# Designing a minibinder against a Streptomyces Mutator family transposase

The target is a Mutator family transposase from Streptomyces.

Target sequence: MVRAFLEVDRATMGPERLAAKLRAYARLHHYAPTPVGRRRAVETVQEEWRRHYPLFPRLLFVLDGTGTAGIDNRLRALHAADVDLSVALFLREVTVLAAPMTDLLQHGPAAAVWRPVRDPEQRVGWME

Starting binder sequence: MKLYIKAYDKKTKIKTYLWPDGDKLIVLEIYKDKGILTLYEGKDEFARILNKFLDDNFEVEYFN

Modelled complex:
């Protein structure tokens, strides 16, 4: 059994709010570091985060409520967030993809409807 | 692959989309702006998952 977390963006806010969500996921991922020098009793919050996200293999953005230009703008904003070091490190460890909702529902998640945030010119399936 | 089930759970407000692919099943569950996409394997999982949509709480649409 394989799982991915999914965010639905309905275009009610601009592309920079979507990029802010990506930055938030990257911070959450890095906040639970490898526990070197960790105190046993005080580190419960970090341990709880790791128990909720022990395998964080894929993050999927599903883009709805906008056309081709709005989709491209959102992919551009997500890709540009890579200038932030925490995002760059996150994207090396976690596959982050985006797809239009209409393409996902029409062709299915295994079809090449997903654009990797690291390389938005590619089209891949959700497990590639 | 083709969408086989679109379901709405009236009790939880969760939307479910289901795509079969041989002995695999891909299930998308969405609540508001969050969701989970899951790959299930094995025909026993298939039957278990499909049987839950027989519950009266679900509004179910089947596709061919």
């Amino acid at each position: 059994m394989v799982r991915a977390f999914l965010e639905v963006d309905r275009a009610t806010m601009g592309p920079e709010r979507l990029a802010a969500k990506l930055r938030a996921y990257a911070r959450l991922h890095h906040y639970a570091p490898t526990p070197v020098g960790r105190r046993r009793a005080v580190e419960t919050v970090q341990e709880e985060w790791r128990r909720h996200y022990p395998l964080f293999p894929r993050l999927l953005f599903v883009l709805d409520g906008t056309g081709t230009a709005g989709i491209d703008n959102r992919l551009r904003a997500l890709h540009a967030a890579d200038v932030d070091l925490s995002v760059a490190l996150f994207l090396r460890e976690v596959t982050v993809l985006a797809a239009p909702m209409t393409d996902l529902l029409q062709h299915g998640p295994a079809a090449a409807v997903w654009r990797p945030v690291r390389d938005p010119e590619q089209r891949v399936g959700w497990m590639e | 692959m083709k969408l086989y089930i679109k379901a709405y759970d009236k009790k939880t407000k969760i939307k479910t989309y289901l795509w079969p692919d041989g002995d695999k099943l891909i299930v998308l569950e969405i609540y508001k702006d969050k969701g989970i996409l899951t790959l299930y394997e094995g025909k026993d999982e298939f039957a278990r998952i499909l049987n839950k949509f027989l519950d009266d709480n679900f509004e179910v649409e089947y596709f061919n």

All structures and binding effects described here are computed, not measured.

## 1. What does M1→Y/L37→I do to the starting binder?

Predicted affinity is far lower, and both substitutions are dropped. Binder Y1, in a loop, touches target A110 as methionine did. On the binder's fourth strand, I37 keeps the backbone hydrogen bond to target A4 and contact with P109 and W126, but trades L60 for L6 and W114. Isoleucine branches closer to the backbone than leucine and may fit this hydrophobic patch less well, though this pairing cannot separate the two effects.

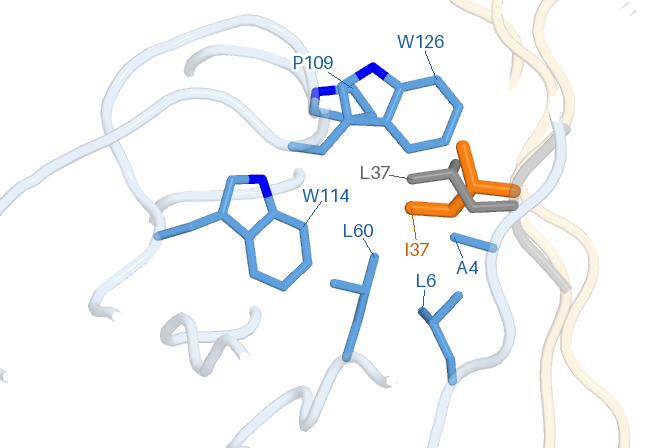
Binder L37→I, with the old side chain gray, the new one orange, and target A4, L6, L60, P109, W114 and W126 blue. Only one of the repeated predictions is pictured each time, with dashes for its possible hydrogen bonds; the text follows the consensus of the predictions, so the two can differ.

## 2. How does K32→G fare?

It comes out about level in the prediction and is not kept. This binder loop residue hydrogen-bonds to target R10 through its backbone, which glycine can also do. Binder K34 picks up a contact with target F5, to no evident benefit.

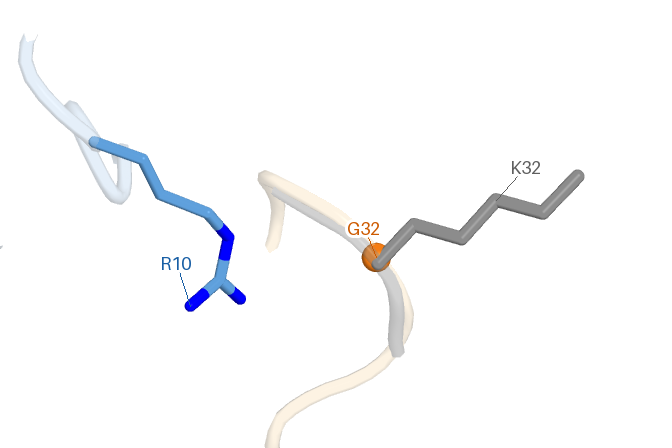
Binder K32→G beside target R10.

## 3. What happens with L3→Y/L37→D?

The pair falls far behind in the prediction and is discarded. Originally, binder loop residue L3 only grazes target L105, while binder L37 nestles against target L60, P109 and W126. The variant cannot be placed reliably on the target, so its contacts are unknown. Burying a charged aspartate among nonpolar side chains is a plausible cause, although the tyrosine may contribute.

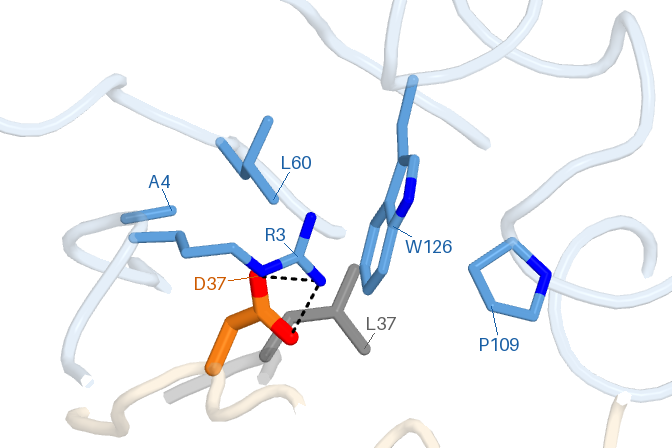
Binder L37→D with target R3, A4, L60, P109 and W126.

## 4. What is the effect of Y17→M/I36→V?

Predicted affinity is lower, so the starting design remains the running best. On the binder's second strand, Y17 rests against target L105, which methionine hardly reaches. On the fourth, V36 keeps the contact with target R3 and adds F5. Losing the broad aromatic ring seems the likelier cost.

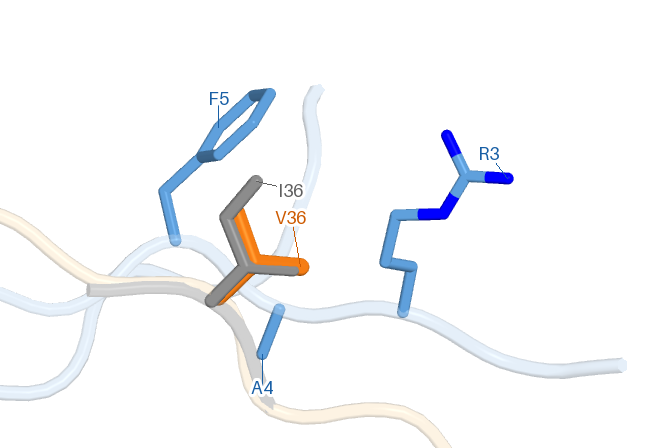
Binder I36→V near target R3, A4 and F5.

## 5. Where does K34→H/T38→S leave the design?

Predicted affinity is about the same, and neither fourth-strand substitution is kept. Binder H34 gives up lysine's salt bridge to target E7, but hydrogen-bonds to E7, Q46 and R50 and touches F5 and Q46. Binder S38 loses threonine's packing against target M1 and R3, along with its hydrogen bond to R3. Elsewhere, binder I14, E29 and Y31 reach target V45, W49 and Q46, respectively. The gains and losses may cancel.

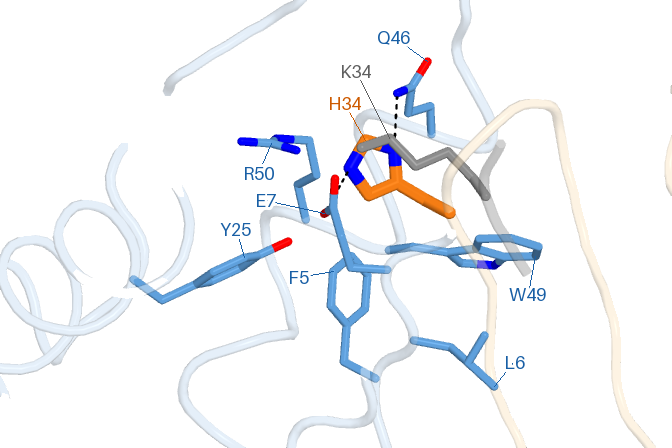
Binder K34→H among target residues including F5, E7, Q46 and R50.

## 6. How does L28→M compare?

It comes out ahead in the prediction and becomes the running best. On the binder's third strand, L28 contacts target L6, whereas M28 reaches both L6 and M101. Binder L37 also gains contact with target L6. Methionine's longer, flexible side chain probably fills this nonpolar space more completely.

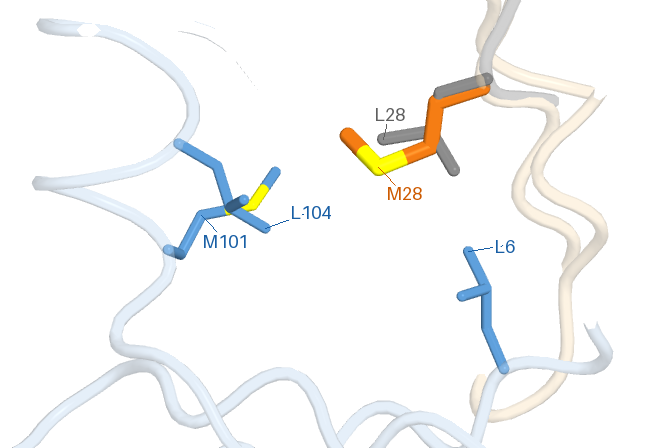
Binder L28→M with target L6, M101 and L104.

## 7. What comes of M1→L/L37→I?

Predicted affinity is lower than for the running best, and the pair is dropped. Binder L1 only brushes target A110 and nearby loop residues. Binder I37 keeps its backbone bond to target A4 and now also packs there, but again loses L60. Binder M28 loses target M101, and binder T38 its hydrogen bond to target R3. Both designs containing I37 have fallen behind, which casts suspicion on its shape.

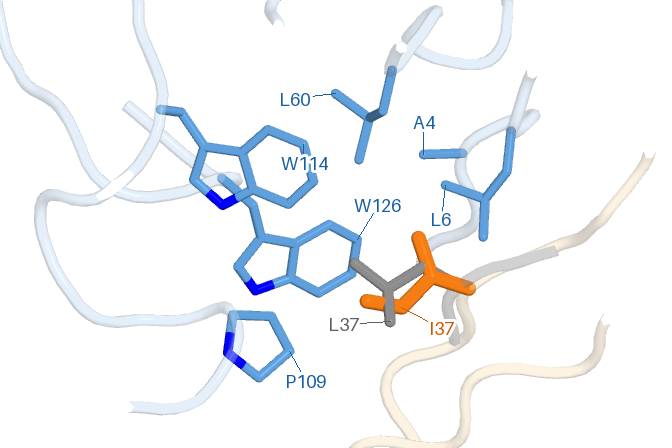
Binder L37→I amid target A4, L6, L60, P109, W114 and W126.

## 8. What does K13→D/K32→G do?

The prediction is essentially unchanged, and neither is adopted. Binder position 13, on the second strand, has no lasting target contact with either charge. Binder G32 preserves the backbone bond to target R10.

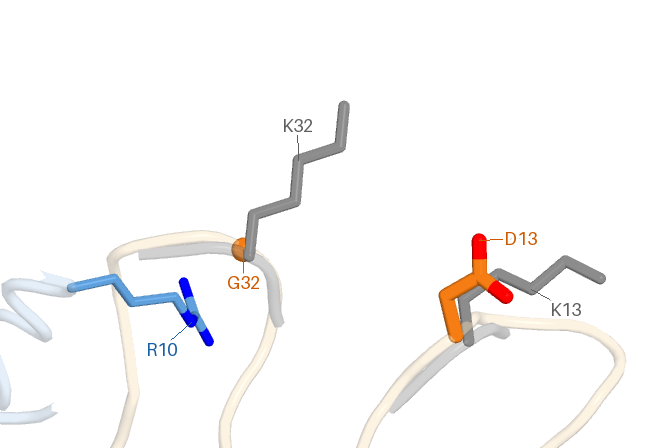
Binder K13→D/K32→G, shown with target R10.

## 9. What about K32→G alone, with M28 in place?

Predicted affinity holds roughly steady, and K32 stays. The binder's backbone bond to target R10 survives, suggesting that the lysine side chain adds little.

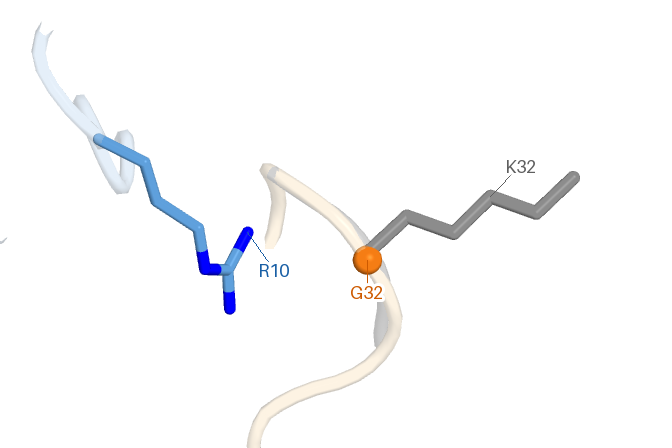
Target R10 and the binder substitution K32→G.

## 10. How does the binder respond to M1→I?

It roughly ties with the running best in the prediction, so the substitution is left out. The binder's first residue exchanges packing against target A110 for a backbone-to-backbone hydrogen bond with H107, and binder K34 gains contact with target F5. This end of the chain appears to have alternative arrangements of similar value.

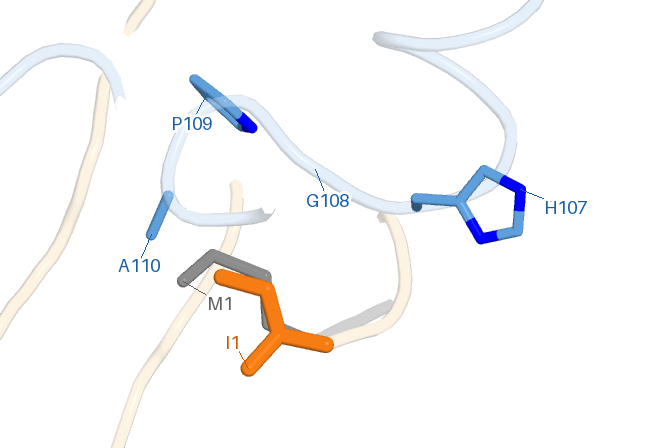
Binder M1→I beside target H107, G108, P109 and A110.

## 11. What does I36→V do by itself?

Predicted affinity barely moves, and I36 is retained. Binder V36 still lies against target R3 and also touches W49. Both side chains are branched near the backbone and suit a strand. This points to Y17→M as the cost in trial 4, although that trial lacked M28.

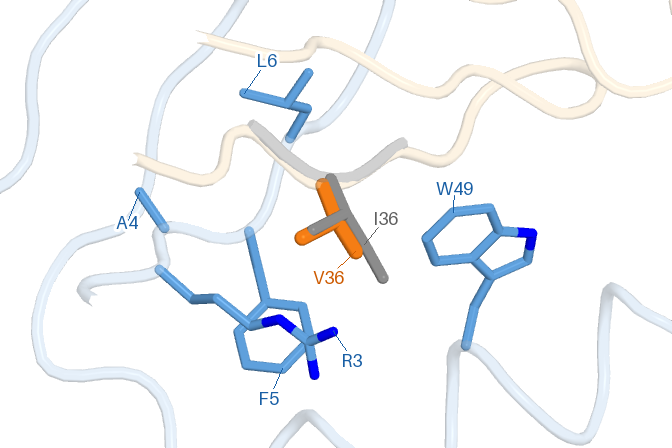
Binder I36→V with target R3, A4, F5, L6 and W49.

## 12. And M1→L by itself?

It comes out about even in the prediction and is not carried forward. Binder L1 replaces packing against target A110 with glancing contact along Q106, H107, G108 and A110. Since that is tolerated on the same running best, L37→I is the likely source of the loss in trial 7.

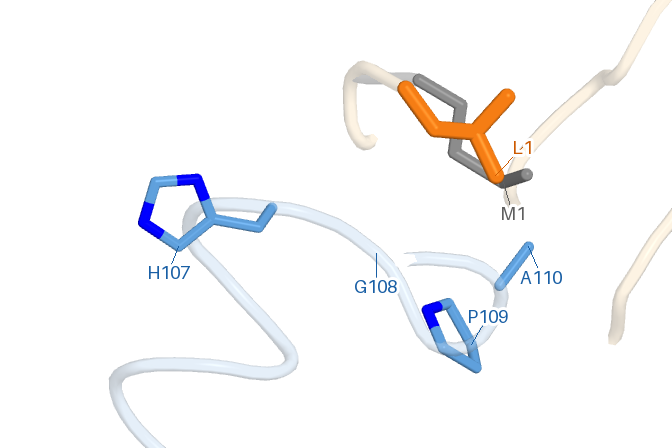
Binder M1→L near target H107, G108, P109 and A110.

## 13. What happens with I26→N/L39→Y?

Predicted affinity is higher, and both substitutions join M28 in the running best. On the binder's third strand, N26 keeps isoleucine's contact with target P109 and adds a hydrogen bond to W126. On the fourth, Y39 retains the backbone bond to target V2 and contact with W126, while extending its packing to V2 and M127. Binder W19 also gains a hydrogen bond to the backbone of target L104. A polar amide and a larger ring seem to suit the surroundings of target W126, but neither can be credited alone.

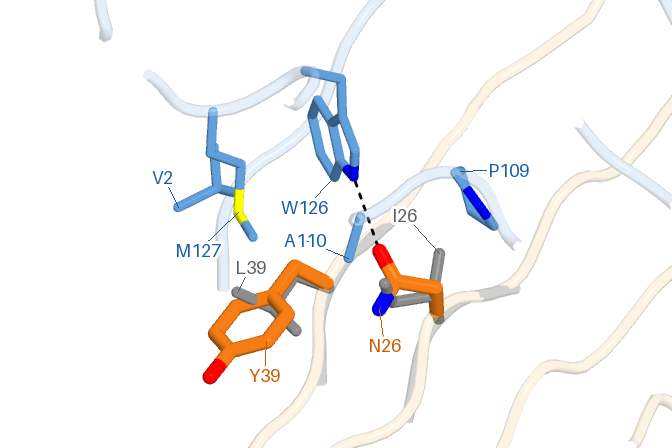
Binder I26→N/L39→Y with target V2, P109, A110, W126 and M127.

## 14. How does K32→G fare alongside N26 and Y39?

Predicted affinity is once more about the same, and lysine stays. With or without a side chain, binder position 32 makes its backbone bond to target R10.

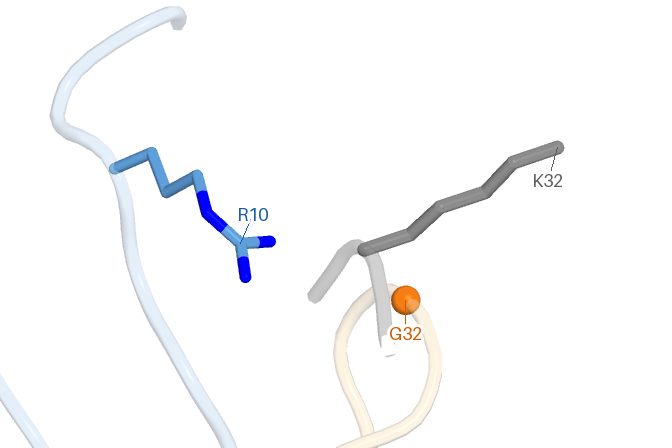
Binder K32→G next to target R10.

## 15. What is the effect of K13→R/K32→G?

The pair is about level in the prediction and is not adopted. Binder R13, like lysine, finds no stable partner on the target, and G32 maintains the bond to target R10. Added packing between binder W19 and target L104 makes no clear difference.

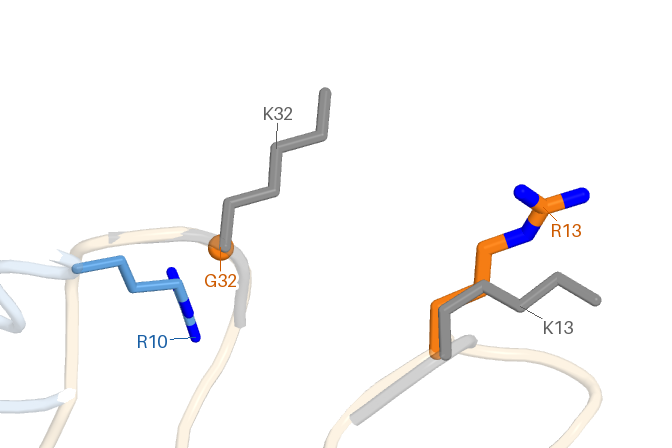
Binder K13→R/K32→G, shown with target R10.

## 16. How does A47→D compare?

Predicted affinity is much the same, and A47 remains. This position lies in the binder's helix, where neither alanine nor aspartate makes steady contact with the target, probably explaining why the added charge matters little.

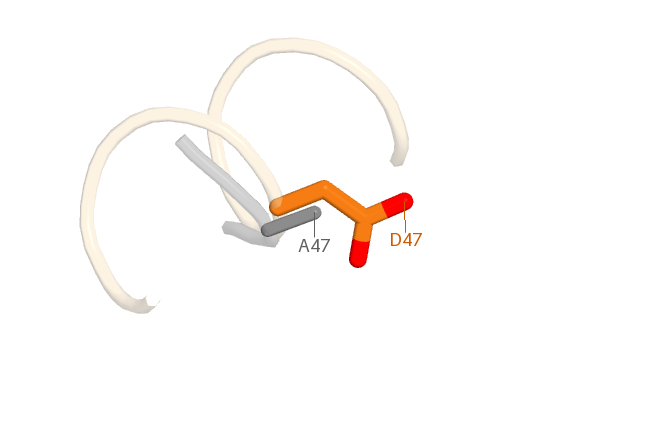
Binder A47→D, with no target residue close enough to be drawn.

## What does this target want from a binder?

The overall best design carries L28→M/I26→N/L39→Y. Its predicted affinity is higher than the starting design's, and its interface is modelled with confidence.

Final binder sequence: MKLYIKAYDKKTKIKTYLWPDGDKLNVMEIYKDKGILTYYEGKDEFARILNKFLDDNFEVEYFN

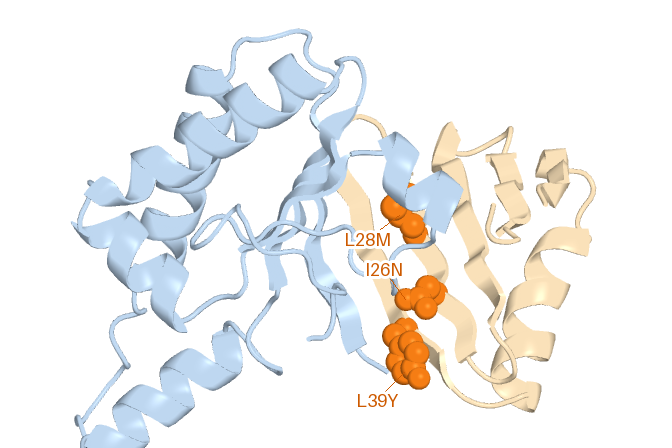
The final complex, with the target pale blue, the binder pale orange, and the substituted side chains N26, M28 and Y39 as orange spheres.

The predictions favor a binder that pairs with the target's N-terminal strand: binder D33, G35, L37 and Y39 make backbone hydrogen bonds with target V8, L6, A4 and V2, respectively. Salt bridges from binder D33 to target K21 and binder K34 to target E7 accompany this pairing.

Beside it, the predictions favor well-fitted nonpolar side chains: leucine at binder position 37 against target L6, P109 and W126, methionine at 28 reaching target M101, and probably an aromatic ring at 17 against target L105, which binder W19 also covers. Around target W126, they favor the binder's hydrogen-bonding N26 and aromatic Y39 together.

The substitutions at binder positions 13, 32 and 47, and the single ones at 1 and 36, make little predicted difference. Those to avoid, each inferred from paired substitutions, are isoleucine or aspartate at binder position 37 and loss of the ring at 17.